# Designing an antibody Fv against an RNA-binding S4 domain-containing protein from Actinomycetota

Target sequence: MGGGGDRAGCVIVAAVQEIPIRGHMIRLGQLLQHAGLADSGGAAKQLLLDGAVTVNGEPEARRGRQLHPGDVVTVEGASVRLT

Starting Fv, with each chain numbered sequentially: VH: EVQLQESGPSLVKPSQTLSLTCSVTGDSGSFTVWSWIRKFPGNKLEYMGYINLIGRTFYHPSLKSRISITRDTSKNQYYLQLNSVTTEDTATYYCARRFFEYWGQGTSVTVSS VL: DIVLTQSPATLSVTPGDSVSLSCRASQSVDGELHWYQQKSHESPRLLIKYASTSLSGIPSRFSGSGSGTDFTLSINSVETEDFGMYFCQQSFETPLTFGGGTKLEIK

Folding the sequences together gives this model.
């Protein structure tokens, strides 16, 4: 829904970035690194353990969680959708 | 199909700034991480850093004071600047997408007086 | 920094031989270890990701194994196009690092 001033910044913050994946699946830890949301595999592991990551709106802690086209991953307010 | 191509000078003098461009074609422009890697004489590879889909960067700690990675998404171009170069920066420079699944052809840069 | 030590530095073989290339990490990288081939005047080519997962289009004679600190790239029945440099690379901890390489050359 709209509100005053949402033109200025809400698009960027609210916008879900799309990430195309090759094939039908990518694991969550791989996605975090490919999107640059984690700088390394160890950083991705810690981010997940800290509870900072949701998949389709639900908390996820497994680095090996399988993701498919249509899934949405959110980290600290930044969202990506797999396509 | 995604193709990456590096461009820039092949010779740079010590203390100057090395500036390279990575041009990407065959891509929707939506992929998220663009990295710079260099290969020194003697086959040593060094990961220099990246820029992600929202413009956040990571830089190798040894380069942090001298490196800048930027982008122009409207041109599908990604840029490397390396300040205050020395002969130790002589290398072949590559850009790459994802964790190194797609690489450019590489551009050879010599730093010499 | 995580140091990756590749051995041997040079491996001289005849086409048809089977070989193993070693990569040892200075600390655990879990399964975040990747293998690249680089032929003369070419860009690196990713062969194996995450220790054992082959990329599409990579010949089946290439396989990877290992976890933690000890990793192996195996090439069953080396072909003439396989000669070149092989590098391992870890993505577990920043800075991301590469091994020093193994040169696979014709005997």
């Amino acid at each position: 829904m709209g509100g005053g001033g949402d033109r200025a910044g809400c698009v960027i913050v609210a916008a879900v970035q799309e990430i195309p994946i090759r094939g039908h699946m990518i694991r969550l830890g791989q996605l975090l690194q490919h999107a640059g949301l984690a700088d390394s595999g160890g950083a991705a592991k810690q981010l997940l353990l800290d509870g900072a990551v949701t998949v389709n709106g639900e908390p996820e802690a497994r680095r090996g969680r399988q993701l498919h086209p249509g899934d949405v991953v959110t980290v600290e307010g930044a969202s990506v959708r797999l396509t | 199909e995604v193709q990456l191509q590096e461009s820039g000078p092949s010779l740079v003098k010590p203390s100057q700034t090395l500036s390279l461009t990575c041009s990407v074609t065959g891509d929707s422009g939506s992929f998220t991480v663009w990295s710079w890697i260099r290969k020194f004489p003697g086959n040593k590879l060094e990961y220099m850093g990246y820029i992600n889909l929202i413009g956040r960067t990571f830089y190798h700690p040894s380069l942090k004071s001298r490196i800048s990675i930027t982008r122009d998404t409207s041109k599908n171009q990604y840029y490397l600047q390396l300040n205050s170069v020395t002969t130790e920066d002589t290398a072949t420079y590559y850009c790459a997408r994802r964790f190194f699944e797609y690489w450019g052809q590489g551009t050879s840069v010599t730093v010499s007086s | 920094d995580i140091v990756l030590t590749q051995s041997p530095a040079t491996l001289s073989v005849t086409p048809g031989d089977s070989v193993s290339l070693s990569c040892r990490a200075s600390q655990s990288v879990d399964g975040e270890l990747h293998w690249y081939q680089q032929k003369s005047h070419e860009s690196p080519r990713l062969l194996i990701k995450y220790a054992s997962t082959s990329l599409s289009g990579i010949p089946s004679r290439f396989s990877g194994s290992g976890s933690g600190t000890d990793f192996t790239l195996s090439i069953n029945s080396v072909e003439t196009e396989d000669f070149g440099m092989y590098f391992c690379q870890q993505s577990f901890e920043t800075p991301l690092t590469f091994g020093g390489g193994t040169k696979l050359e014709i005997k």

All structures and outcomes here were computed rather than measured, so real binding may differ.

## Round 1: light L55E

Light L55E, in CDR-L2, was predicted to stabilize the complex. The leucine had made no lasting contact with the target, whereas the glutamate formed a salt bridge with R22 in a target loop. Placing a negative charge within reach of that arginine probably accounted for the gain. This variant became the working design.

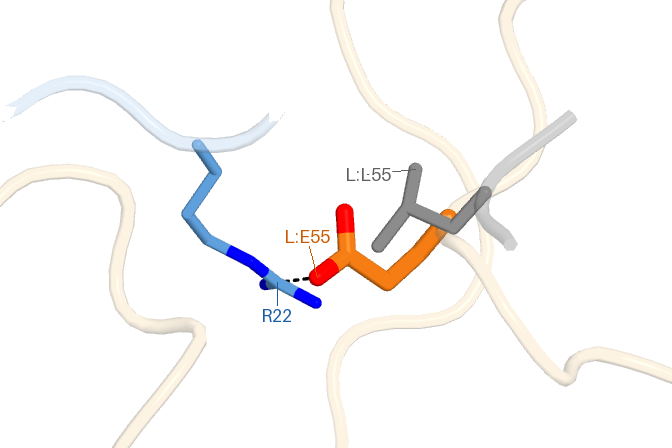
Light L55E beside target R22, with the old side chain in gray, the new one in orange and the target residue in blue. The close-ups each come from a single predicted structure, whose polar contacts are dashed; the text counts only contacts that most of the models share.

## Round 2: heavy T32A and I54F

Heavy T32A in CDR-H1 and heavy I54F in CDR-H2 together came out ahead in the prediction. I54 had not engaged the target, but F54 lay against target Q17, L37, A78 and V80, a largely nonpolar patch of strand and loop residues well suited to an aromatic ring. T32 had only grazed target H34, while A32 rested on target I19, which heavy L53 now reached too. The ring was a plausible source of the gain, though neither change was tested alone. Both were carried forward.

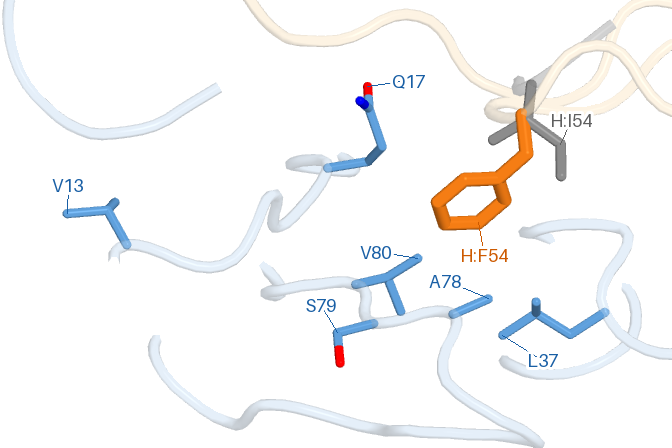
Heavy I54F with target V13, Q17, L37, A78, S79 and V80.

## Round 3: light D30Y and F92I

With light D30Y in CDR-L1 and light F92I in CDR-L3, the modelled interaction got weaker. D30 had formed salt bridges with target K45 and R63, and the neutral tyrosine found no stable contact in their place. I92 preserved the backbone hydrogen bonds to target S40 and G42 and still leaned on G41, but lacked the phenylalanine's packing against G42. Light E32 also lost its packing on G41. The lost charge pairing seemed a likely cost, possibly alongside the looser fit. Neither change was kept.

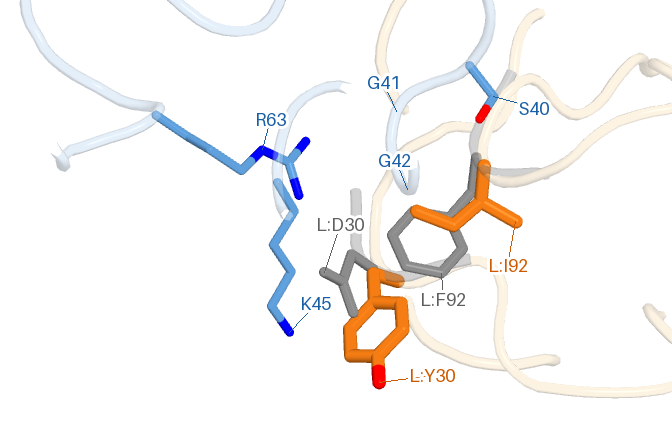
Light F92I and D30Y with target S40, G41, G42, K45 and R63.

## Round 4: heavy Y102E and light D30I

Heavy Y102E in CDR-H3, combined with light D30I, left the prediction about level with the working design. E102 turned a faint contact with target R22 into a salt bridge. I30 gave up the aspartate's bridges to target K45 and R63 and merely brushed R63, which now paired with light E32. The new charge pairs may have offset the lost ones. The working design stayed as it was.

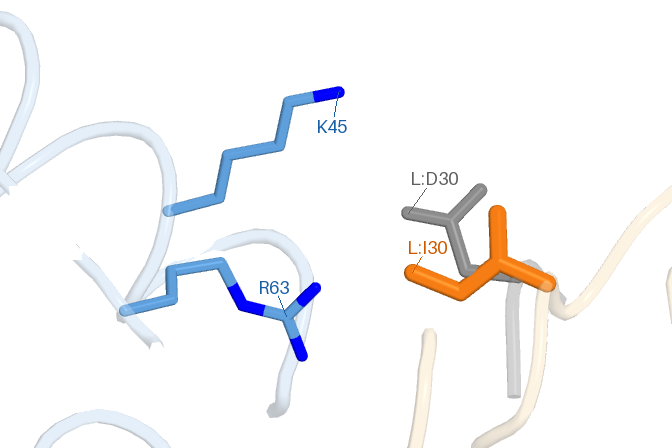
Light D30I with target K45 and R63.

## Round 5: heavy Y50L and F54P

Heavy Y50L and F54P, both in CDR-H2, gave a large predicted loss. Y50 had lain against target G36 and D39 and hydrogen-bonded to D39, while F54 had covered the patch around target L37 and V80. Neither replacement held a contact. Leucine lacks the tyrosine's reach and hydroxyl, and proline is compact and constrains the backbone, so either could have contributed. Both were discarded.

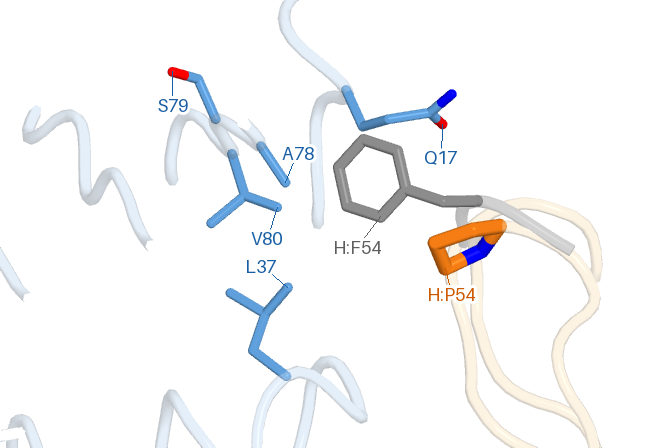
Heavy F54P with target Q17, L37, A78, S79 and V80.

## Round 6: light E55Y

Light E55Y was inferior by the score. The salt bridge with target R22 gave way to a glancing contact from the tyrosine. With both leucine and tyrosine behind glutamate, this position appeared to reward negative charge more than bulk. E55 was retained.

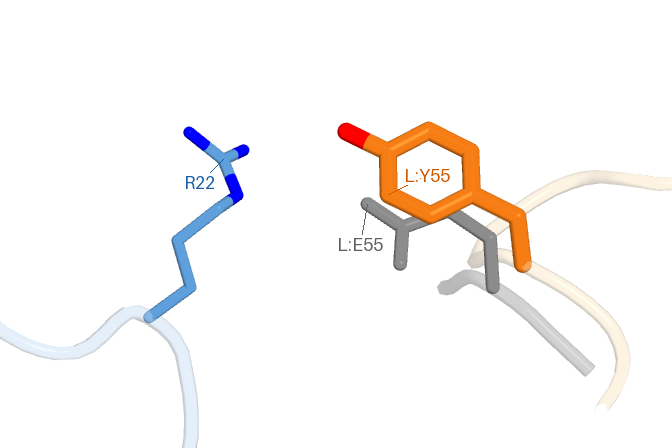
Light E55Y beside target R22.

## Round 7: heavy L53V and R98G

The pairing of heavy L53V in CDR-H2 with heavy R98G in CDR-H3 was predicted to destabilize the complex. The shorter valine still met target Q17 but no longer reached I19, although heavy A32 picked up packing on target A35. Position 98 only skimmed target H34 before and after, so its contacts explained little. Reduced nonpolar coverage or a more flexible CDR-H3 could have been responsible. Neither change was adopted.

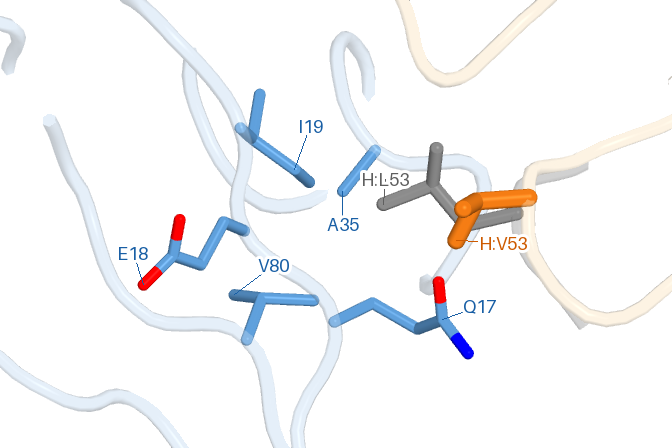
Heavy L53V with target Q17, E18, I19, A35 and V80.

## Round 8: light D30G

On its own, light D30G came out behind in the prediction. Glycine offered nothing to replace the salt bridges with target K45 and R63, and light F92 also lost its packing on target G41. This isolated change supported the idea that an acidic side chain helped here, consistent with the tyrosine and isoleucine variants, in which position 30 had also lost those bridges. D30 remained.

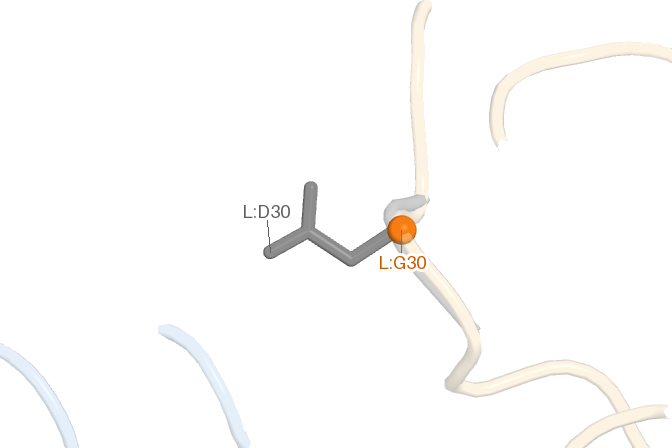
Light D30G, with the old binder laid onto the new pose and no target residue near enough to be drawn.

## Round 9: heavy F54S and F58Y

The modelled interaction got much weaker with heavy F54S and F58Y in CDR-H2. Previously, F54 had covered target Q17, L37, A78 and V80, and F58 had rested on target D39. The variant could not be placed on the target with confidence, so no new contacts could be read. A small polar serine would be a poor substitute for a ring on that patch, but harm from the added hydroxyl at position 58 could not be excluded. Both changes were dropped.

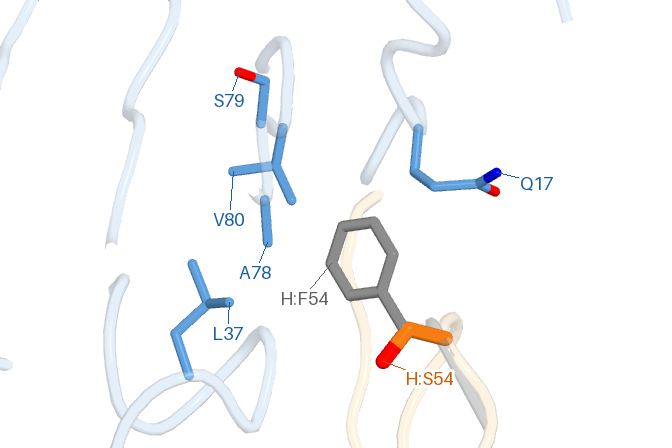
Heavy F54S, with the variant laid onto the earlier design's pose, beside target Q17, L37, A78, S79 and V80.

## Round 10: heavy A32I and light L96I

A predicted loss followed from heavy A32I together with light L96I in CDR-L3. The larger I32 sat against target P20 instead of I19. Light L96 had grazed target D39 and S40, whereas I96 grazed only D39, and light E32 lost its packing on target G41. Branching close to the backbone may have disturbed the fit at either site, but these small shifts did not settle the cause. The working design was unchanged.

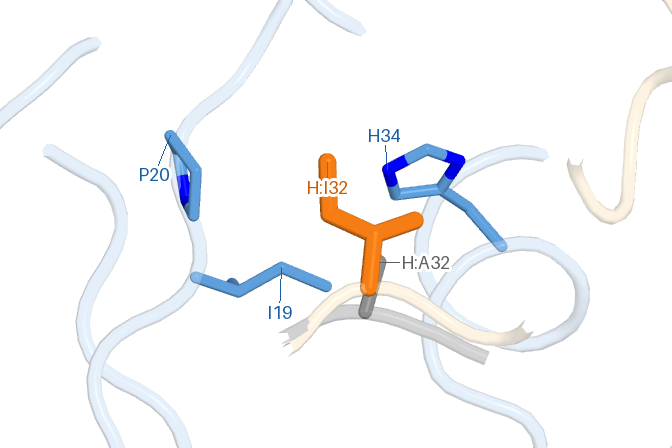
Heavy A32I with target I19, P20 and H34.

## Round 11: light E93S

Light E93S, in CDR-L3, made essentially no difference to the prediction. Glutamate and serine each had only marginal contact with target S40. Unlike light D30 and E55, this acidic residue had no salt bridge to the target, which probably made its charge dispensable. The change was not carried forward.

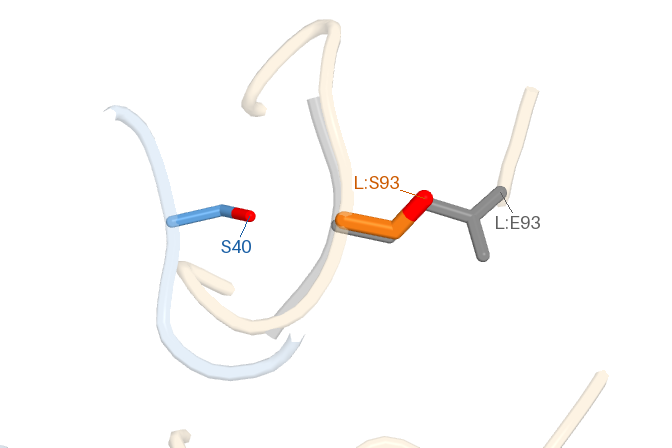
Light E93S beside target S40.

## Round 12: heavy F31S and light T53E

The variant with heavy F31S in CDR-H1 and light T53E in CDR-L2 was superior by the score. F31 had scarcely met target E18, while the small serine hydrogen-bonded to that residue's backbone, a suitable partner for a hydroxyl along a strand. Light T53 had made no persistent contact, and E53 came into slight contact with target R27 and Q30. Its charge may have complemented R27, although no salt bridge formed. The credit could not be divided, and both changes entered the working design.

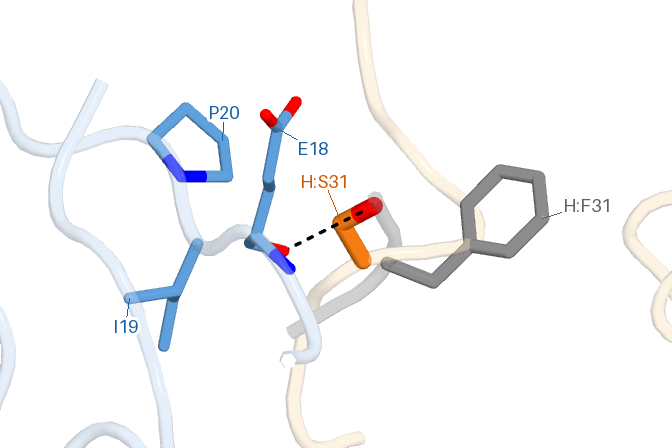
Heavy F31S with target E18, I19 and P20.

## Round 13: light E32Q

Light E32Q, in CDR-L1, was predicted to destabilize the complex. Glutamine kept the hydrogen bond to target Q33 and the packing on G41, so the residue's own contacts did not explain the result. Elsewhere, heavy R98 gained a hydrogen bond to the backbone of target A38, and heavy Y50 lost its packing on target D39. The missing charge may have mattered near target R63, which E32 had bridged in the starting design and in round 4. E32 stayed.

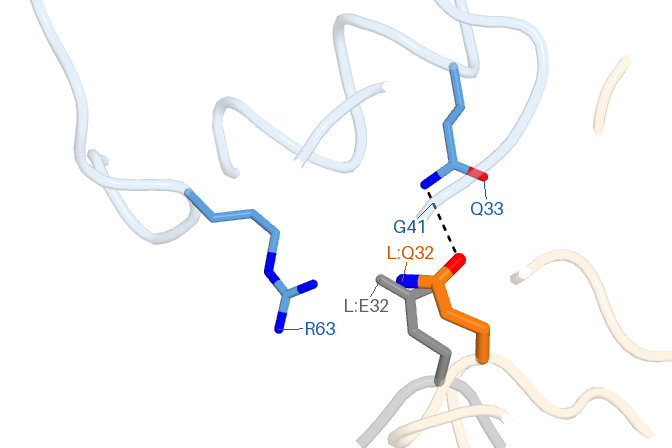
Light E32Q with target Q33, G41 and R63.

## Round 14: heavy V33K and light E32Q

Heavy V33K in CDR-H1, made together with light E32Q, came out far behind in the prediction. V33 had fitted against target A35. The long, charged lysine instead lay on target G36 and hydrogen-bonded to the backbone of Q33, while light Q32 kept the glutamate's contacts.

New hydrogen bonds joined heavy R98 to the target P20 backbone and light Y50 to target H34. However, heavy S31 lost its bond to target E18, heavy L53 left target I19, and heavy R98 stopped packing on target Q33. Since E32Q alone had cost less, the lysine probably added to the loss by unsettling a site suited to a compact nonpolar residue. Both changes were rejected.

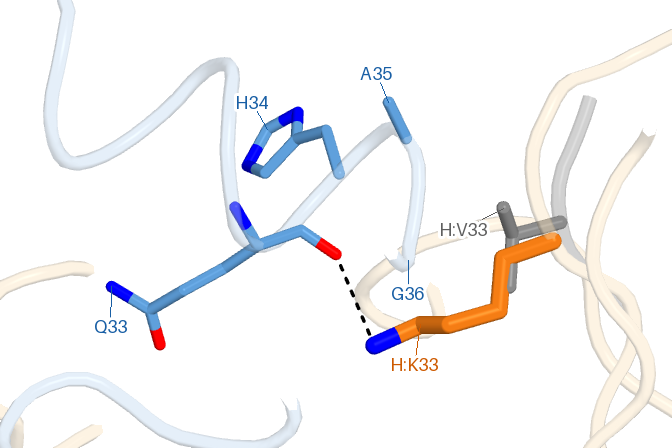
Heavy V33K with target Q33, H34, A35 and G36.

## Round 15: heavy N52T and F54Q

Heavy N52T and F54Q, both in CDR-H2, produced a predicted loss. N52 had packed against target G36 and hydrogen-bonded to its backbone, whereas the shorter threonine hardly reached it. Q54 made a hydrogen bond to target Q17 but gave up the ring's broad packing. Heavy S31, V33 and Y50 also lost contacts with target E18, A35 and G36, respectively. The new polar bond apparently could not repay these losses, and neither change was kept.

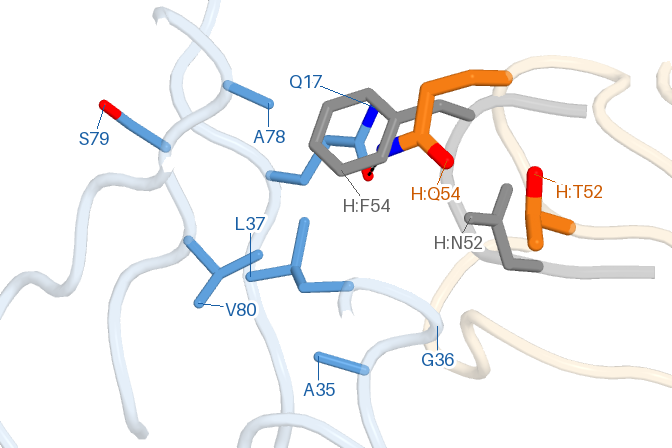
Heavy F54Q and N52T with target Q17, A35, G36, L37, A78, S79 and V80.

## The final design

The best design was the one from round 12, carrying heavy F31S, T32A and I54F and light T53E and L55E. It showed a large predicted gain over the start, with moderate confidence in the modelled interface.

Final sequence: VH: EVQLQESGPSLVKPSQTLSLTCSVTGDSGSSAVWSWIRKFPGNKLEYMGYINLFGRTFYHPSLKSRISITRDTSKNQYYLQLNSVTTEDTATYYCARRFFEYWGQGTSVTVSS VL: DIVLTQSPATLSVTPGDSVSLSCRASQSVDGELHWYQQKSHESPRLLIKYASESESGIPSRFSGSGSGTDFTLSINSVETEDFGMYFCQQSFETPLTFGGGTKLEIK

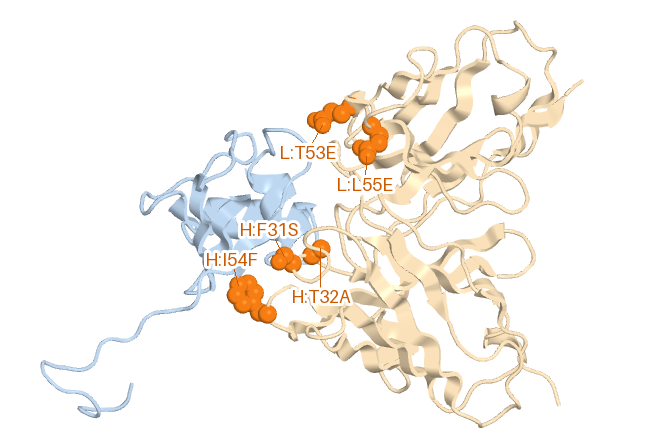
The whole final complex, with the target in pale blue, the binder in pale orange and side chains that differ from the start as orange spheres.

## What this target wants from a binder

The predictions favored acidic side chains facing the target's basic residues, most clearly light E55 at R22 and light D30 at K45 and R63. Glutamate was also preferred to glutamine at light 32, while the charge at light 93 appeared optional.

On the heavy chain, they favored nonpolar coverage, with F54 on the target patch of Q17, L37, A78 and V80, L53 reaching I19, and compact V33 against A35. The small S31 and A32 suited the target strand at E18 and I19. Heavy Y50 and N52 and the backbone of light S91 and F92 supplied hydrogen bonds along the target stretch from G36 to G42. These preferences were less certain, because they rested on paired changes or on contacts alone.

The predictions argued against neutralizing light 30, 32 or 55 without compensation and against lysine at heavy 33. Every variant that replaced the ring at heavy 54 also fell behind, though each carried another change in CDR-H2.